# Mutating a minibinder against glycine cleavage system H protein

The target is the glycine cleavage system H protein of Phocaeicola vulgatus. Its binding site spans strands, loops and helical residues, mixing acidic side chains with hydrophobic patches.

Target sequence: MEFPSNVKYTKEHEWIRVEGDIAYVGITDYAQEQLGDIVFVDITTEGETLEKDEVFGTIEVVKTISDLFLPVSGEVLEQNEALADNPELVNQDPYGKGWLIKIKPNDSNDVNDLLDAEGYKALVNE

Starting binder, 65 residues: SLEEEVKRIMRNAEDIHRAIHDSLVARGGDDPEIARLIEEARRIHIATYYALHGVLKEARRLAAQ

This is the structural model for those sequences.
Amino acid sequence: MEFPSNVKYTKEHEWIRVEGDIAYVGITDYAQEQLGDIVFVDITTEGETLEKDEVFGTIEVVKTISDLFLPVSGEVLEQNEALADNPELVNQDPYGKGWLIKIKPNDSNDVNDLLDAEGYKALVNE
Amino acid sequence: SLEEEVKRIMRNAEDIHRAIHDSLVARGGDDPEIARLIEEARRIHIATYYALHGVLKEARRLAAQ
Repeated sequence: MEFPSNVKYTKEHEWIRVEGDIAYVGITDYAQEQLGDIVFVDITTEGETLEKDEVFGTIEVVKTISDLFLPVSGEVLEQNEALADNPELVNQDPYGKGWLIKIKPNDSNDVNDLLDAEGYKALVNE
Repeated sequence: SLEEEVKRIMRNAEDIHRAIHDSLVARGGDDPEIARLIEEARRIHIATYYALHGVLKEARRLAAQ
């Protein structure tokens, strides 16, 4: 089970990686393992500015549709178009090719309030 | 704007899909007949999503002219 140190985590099992003025958001390795095979990612918020913890989309497995919660406030710049044909990238490479959205955070320092890898690992081992 | 209207329709389509999905799961998600309907509803929603996403991209292109 991977817990990269270069991202921050939410209690709802999203990760965020800041790269300059933008950030990538996805679900954790723990989350994809708990969910199972991802069949569809539904992002309808591209181009919108959302608040922290607002639903930015959904992720669908065979019997479950789960809400995706924004880790920090910001503008949803684009969704990962590769997931249209290959939603399984979320299972296979959750921190890399399986990213869900690219955002412009209102304040990238807001990620400092999120869990680091040690804190998230402790959360999921409860 | 046209873009805003398309986005609203896409959100409505997502709400309809979730309602259908949840109703089918509550009916008996392990039942093979219900599972087939869940798959059919998903296939319909995915097709609708990408059709509307194409309309959304065109709306954005027109607004950028």

The binder meets this site with two helices and their connecting loop. All structures and binding outcomes here are computed predictions, not measurements. Each mutant is made from the baseline, the best binder so far, and compared with it.

## Arginine 42 to histidine, histidine 53 to arginine

This double mutant is predicted to bind about as well as the baseline, which stays. In helix 2, His42 trades a salt bridge with target Glu60 for a hydrogen bond, while Arg53 gains salt bridges to target Glu46 and Glu81.

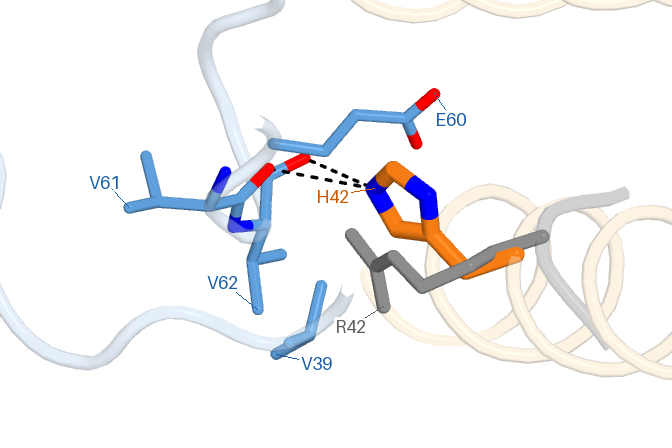
Arginine 42 to histidine, old side chain gray and new orange, with target Val39, Glu60 and Val62 in blue. Only one of the repeated predictions is pictured each time, with dashes for its possible hydrogen bonds; the text follows the consensus of the predictions, so the two can differ.

## Histidine 53 to arginine

Built with Arg53 alone, the mutant is a far weaker binder in the prediction. His53 only grazes target Glu46, Gln79 and Glu81. Arginine should suit those acids, but the mutant cannot be placed reliably, so contacts offer no explanation.

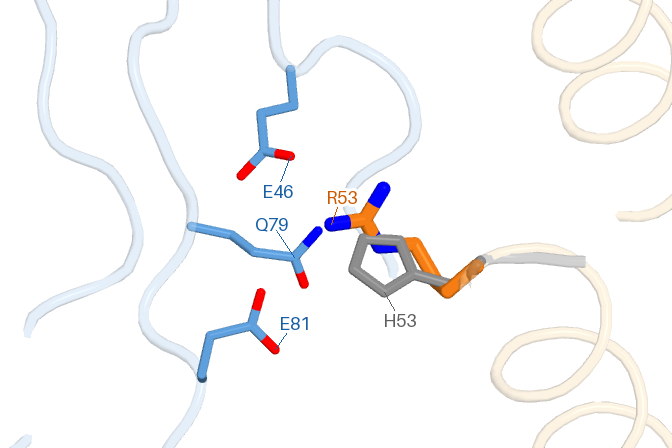
Histidine 53 to arginine, overlaid on the earlier pose, with target Glu46, Gln79 and Glu81.

## Arginine 42 to tyrosine

The computed result for Tyr42 is a loss of binding. Arg42 pairs with target Glu60 and hydrogen-bonds to the backbone of target Val62. Losing its charge may matter, although the new binding geometry is uncertain.

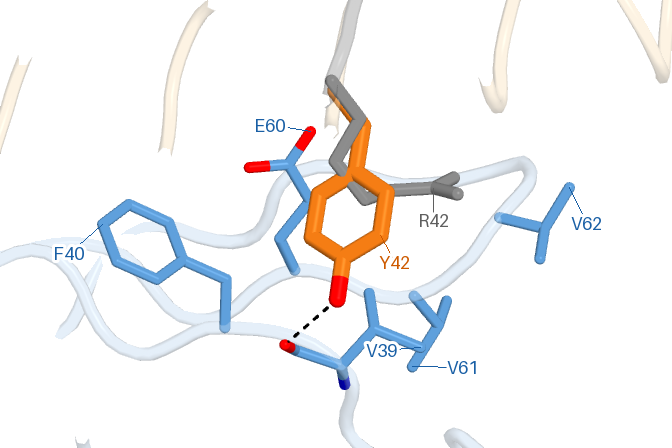
Arginine 42 to tyrosine, with target Val39, Glu60 and Val62.

## Glutamate 14 to tryptophan

Introduced into helix 1, Trp14 is predicted to impair binding. Glu14 sits near the like charge of target Asp42 but hydrogen-bonds to target Thr44. Tryptophan may be too bulky, though there is no dependable structure to check.

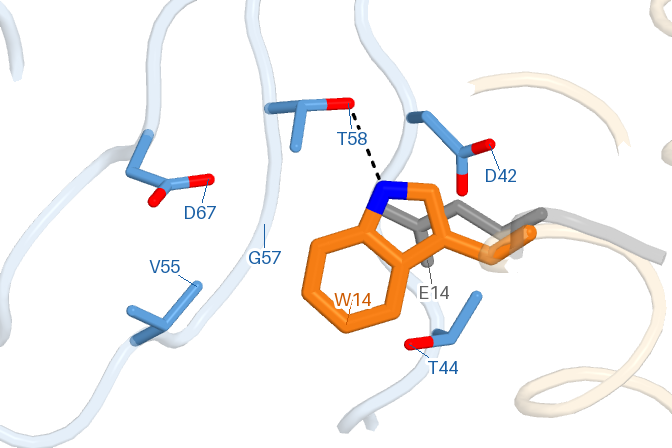
Glutamate 14 to tryptophan, with target Asp42, Thr44 and Thr58.

## Isoleucine 38 to phenylalanine

The Phe38 mutant is expected to bind far more loosely than the baseline. Ile38, in helix 2, merely brushes target Val62. With the mutant's placement unresolved, the cause remains unclear.

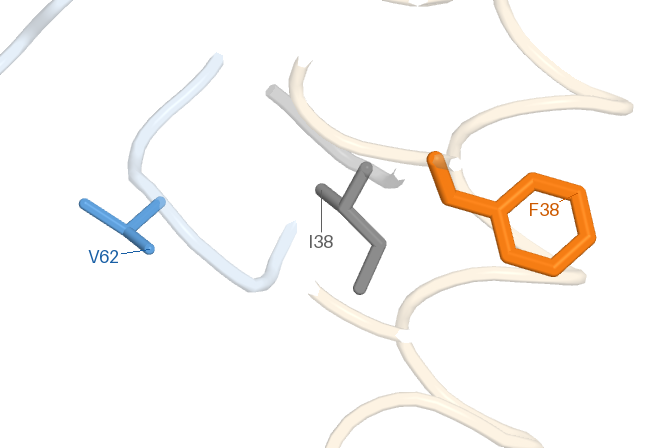
Isoleucine 38 to phenylalanine, overlaid on the earlier pose, with target Val62.

## Glutamate 14 to isoleucine, histidine 17 to serine

With Ile14 and Ser17, the modelled binder is much weaker. The original helix 1 residues hydrogen-bond to target Thr44 and Glu60, respectively. Isoleucine's side chain cannot hydrogen-bond and serine may be too short, but no trustworthy complex emerges to confirm this.

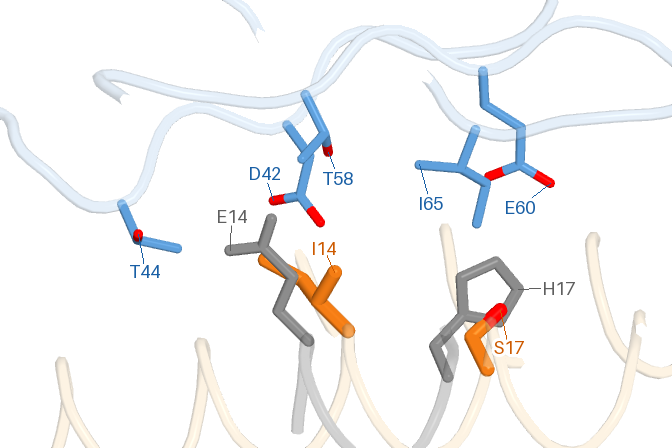
Glutamate 14 to isoleucine and histidine 17 to serine, with target Asp42, Thr44 and Glu60.

## Arginine 11 to lysine, histidine 21 to phenylalanine

The prediction for Lys11 with Phe21 is a gain, and both enter the baseline. In helix 1, Lys11 loses arginine's salt bridge to target Glu48. Phe21 gives up a hydrogen bond to the backbone of target Lys63, but extends its packing from target Lys63 and Ile65 to include Glu60 and Thr64. That broader fit may outweigh the lost bonds, though this pair alone cannot assign credit.

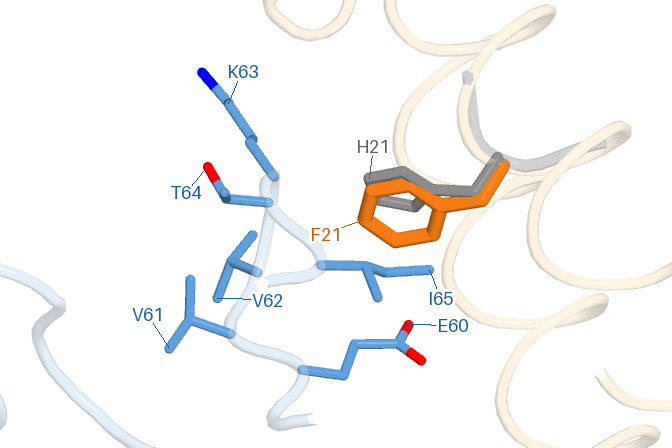
Histidine 21 to phenylalanine, with target Glu60, Lys63, Thr64 and Ile65.

## Glutamate 14 to arginine, glycine 29 to proline

Introduced together, Arg14 and Pro29 improve predicted binding, and both are kept. Arg14 retains the hydrogen bond to target Thr44 and removes a negative charge beside target Asp42. In the loop, Pro29 rests against target Lys63, which glycine scarcely reaches. Binder Lys11 also engages target Thr44 and Glu48. Reduced repulsion and a stiffer loop could each contribute.

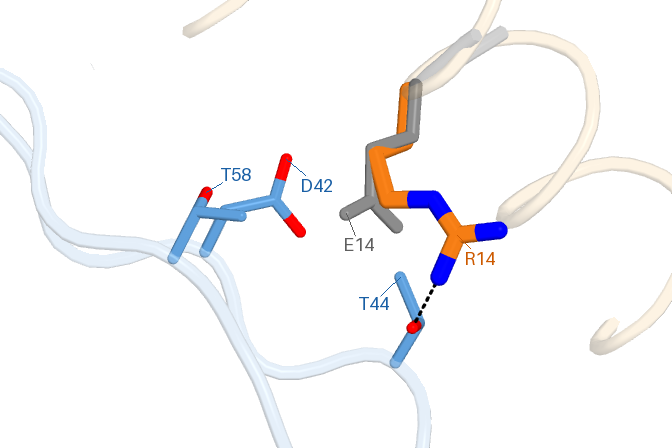
Glutamate 14 to arginine, with target Asp42, Thr44 and Thr58.

## Tyrosine 49 to lysine, tyrosine 50 to tryptophan

This helix 2 mutant is predicted to bind more loosely than the baseline. Lys49 keeps contact with target Phe40 and Gln79 but loses Asp42 and Ile43. Trp50 leaves target Phe40 for Gln79 and Glu81. The tyrosines probably cover this strand better.

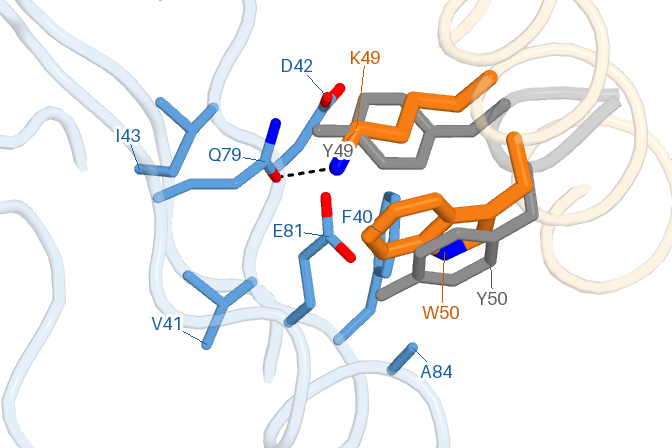
Tyrosine 49 to lysine and tyrosine 50 to tryptophan, with target Phe40, Ile43 and Gln79.

## Arginine 14 to valine, lysine 57 to leucine

Carrying Val14 and Leu57, the binder is computed to be far weaker. Val14 loses the hydrogen bond to target Thr44, and Leu57, in helix 2, loses the salt bridge to target Glu81. Removing two positive charges plausibly hurts against this acidic surface.

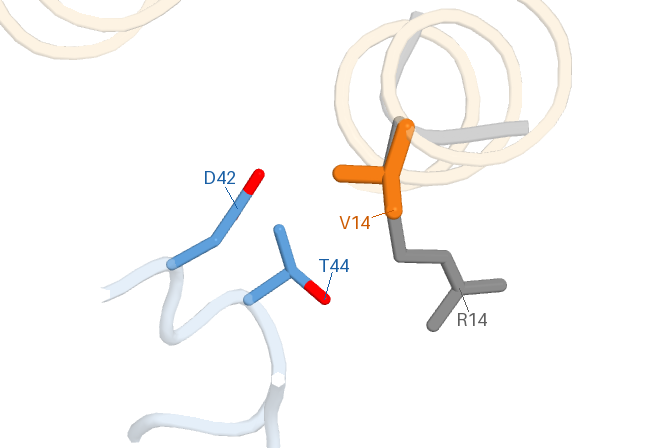
Arginine 14 to valine, with target Asp42 and Thr44.

## Lysine 11 to arginine, histidine 17 to tyrosine

The binding prediction for Arg11 with Tyr17 is a loss. Their respective bonds to target Glu48 and Glu60 persist, but position 11 stops packing against target Thr44. Tyr17 now lies against target Glu60 while binder Phe21 loses that contact, suggesting competition for space.

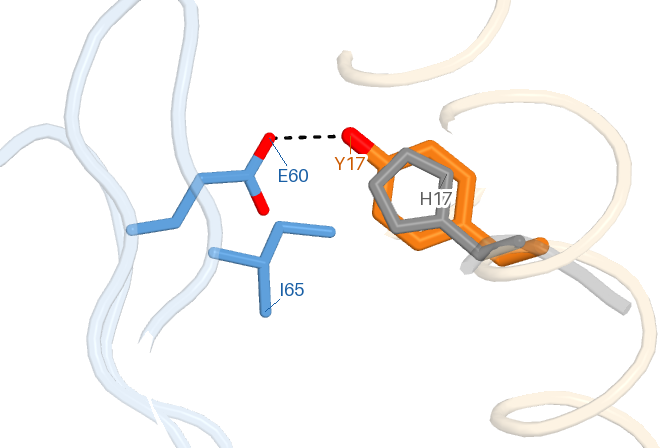
Histidine 17 to tyrosine, with target Glu60 and Ile65.

## Phenylalanine 21 to histidine

Restoring His21 severely impairs modelled binding. The backbone hydrogen bond to target Lys63 returns, but packing against target Glu60 and Thr64 disappears. This reversal isolates position 21 and suggests that a broad nonpolar ring is worth more here than the bond.

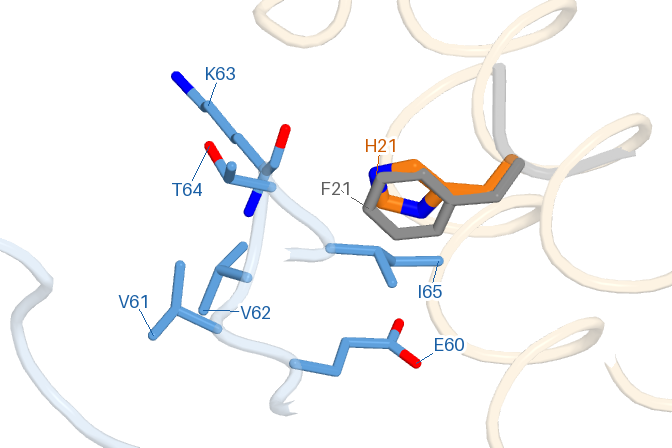
Phenylalanine 21 to histidine, with target Glu60, Lys63, Thr64 and Ile65.

## Valine 25 to tyrosine

The Tyr25 mutant is expected to bind much more loosely. Val25, in helix 1, hardly reaches target Lys63. Tyrosine packs against it, but binder Pro29 and Asp30 lose their contacts with that lysine, so the new ring may displace more useful partners.

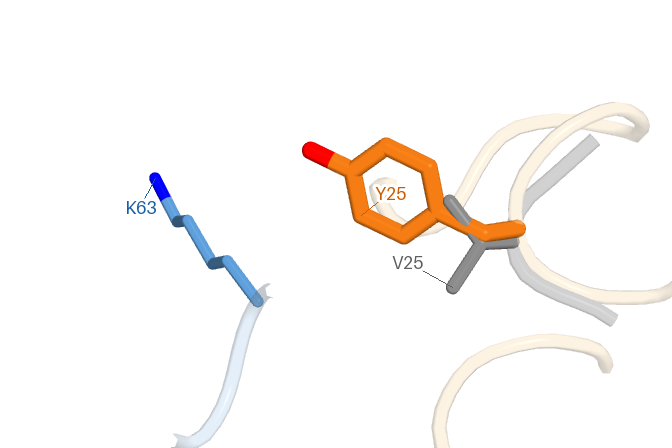
Valine 25 to tyrosine, with target Lys63.

## Phenylalanine 21 to leucine

Built with Leu21, the binder is far weaker in the prediction. Leucine keeps contact with target Thr64 and Ile65 but loses Glu60 and Lys63. Hydrophobicity alone seems insufficient without phenylalanine's wide, flat face.

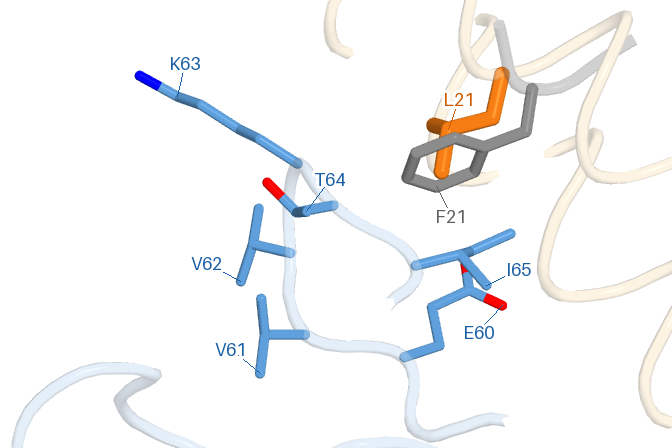
Phenylalanine 21 to leucine, with target Glu60, Lys63, Thr64 and Ile65.

## Arginine 18 to glutamate, phenylalanine 21 to valine

The computed outcome for Glu18 with Val21 is a large loss. Arg18, in helix 1, contacts target Ile65 and pairs with target Asp67. Glutamate could repel that aspartate, and valine offers less surface than phenylalanine, but the mutant's contacts cannot be established.

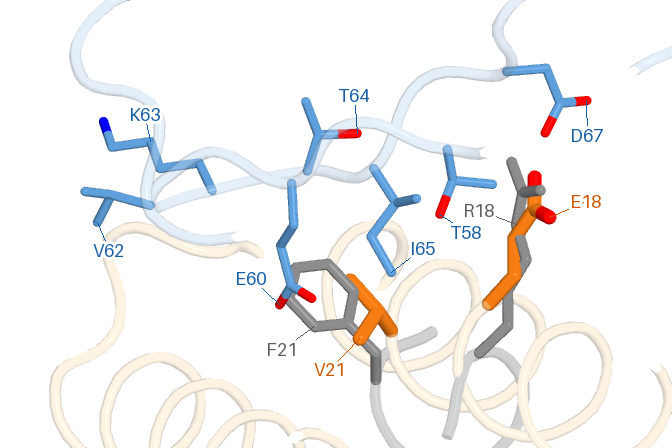
Arginine 18 to glutamate and phenylalanine 21 to valine, with target Lys63, Ile65 and Asp67.

## Histidine 53 to arginine on the current baseline

Introduced into this binder, Arg53 improves predicted binding and joins the baseline. Histidine's hydrogen bond to target Glu81 gives way to salt bridges with target Glu46 and Glu81, plus packing against Gln79. The long cation appears to span both acids. Yet the same mutation fares far worse in the starting binder, a dependence on background that the contacts do not explain.

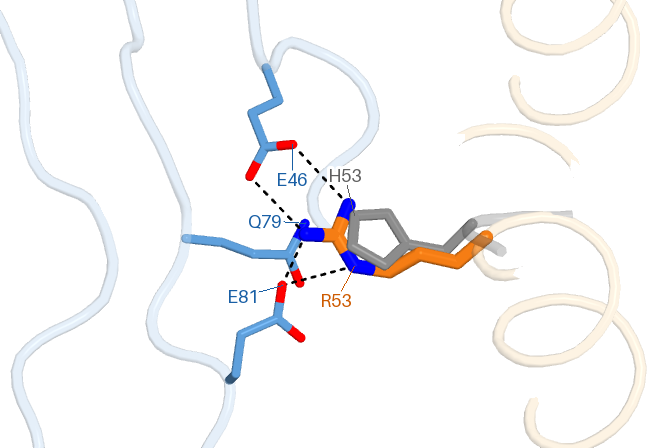
Histidine 53 to arginine, with target Glu46, Gln79 and Glu81.

## Phenylalanine 21 to leucine, alanine 51 to proline

This mutant is predicted to bind far more loosely than the baseline. Leu21 again loses target Glu60 and Lys63. Position 51 makes no lasting target contact either way, but proline may distort helix 2. Binder Lys7 and Arg60 each lose a bond to target Glu46.

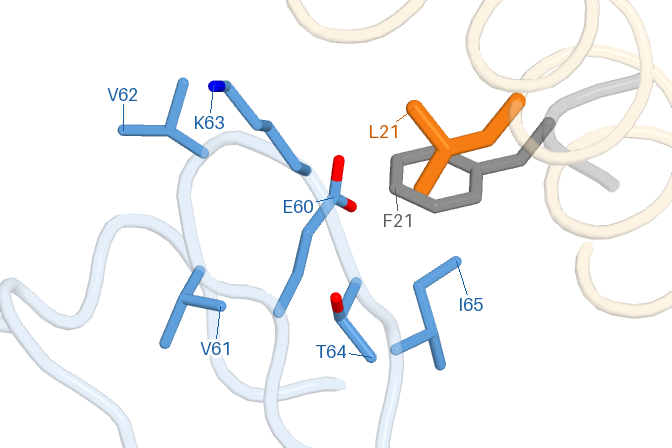
Phenylalanine 21 to leucine, with target Glu60, Lys63, Thr64 and Ile65.

## Proline 29 to tyrosine, arginine 42 to tyrosine

With Tyr29 and Tyr42, the modelled binder is much weaker. Tyr29 still touches target Lys63, but binder Asp30 loses its salt bridge there. Tyr42 keeps packing against target Val39 and Glu60, yet loses the Glu60 salt bridge and the backbone bonds to target Val61 and Val62. Packing apparently cannot replace these polar links.

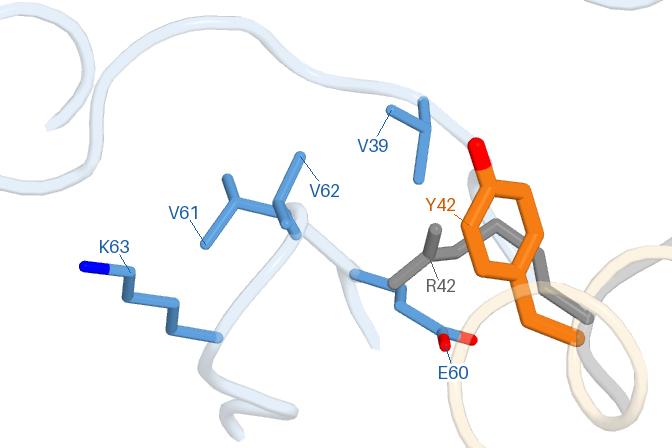
Arginine 42 to tyrosine, with target Val39, Glu60, Val61 and Val62.

## The final design and what the target wants

The best design overall: SLEEEVKRIMKNARDIHRAIFDSLVARGPDDPEIARLIEEARRIHIATYYALRGVLKEARRLAAQ

It carries arginine 11 to lysine, glutamate 14 to arginine, histidine 21 to phenylalanine, glycine 29 to proline and histidine 53 to arginine. Its interface is modelled with confidence, and its predicted binding is far better than the starting binder's.

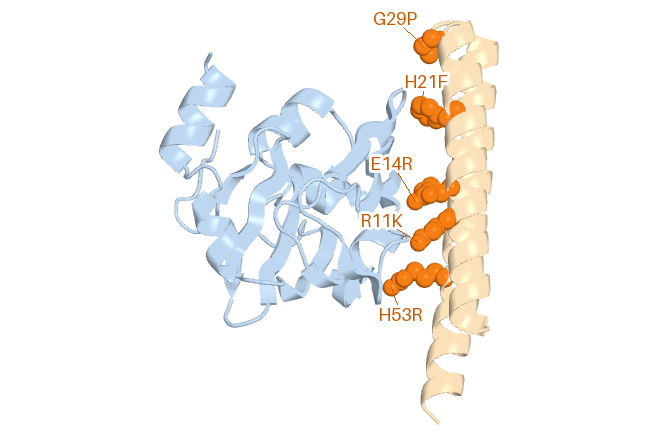
The final complex, target pale blue and binder pale orange, with side chains that differ from the start as orange spheres.

The predictions favor phenylalanine at binder position 21, spanning target Glu60 and Lys63 through Ile65. They also favor positive side chains facing the target's acids: binder Lys11 at Glu48, Arg14 near Asp42, Arg18 at Asp67, Arg42 at Glu60, Lys57 at Glu81 and, in the improved background, Arg53 between Glu46 and Glu81. Several of these are tested only in pairs, so their individual worth is uncertain.

The favored design also keeps binder His17 bonded to target Glu60, binder Tyr49 and Tyr50 around target Phe40, and binder Pro29 and Asp30 at target Lys63. Binder His45 and Ile46 at target Phe40, and binder Lys7 and Arg60 at target Glu46, complete the interface but are untested.

The predictions disfavor smaller residues at binder position 21, hydrophobic ones at 14, tyrosine at 25 or 42, phenylalanine at 38 and, less certainly, proline within helix 2.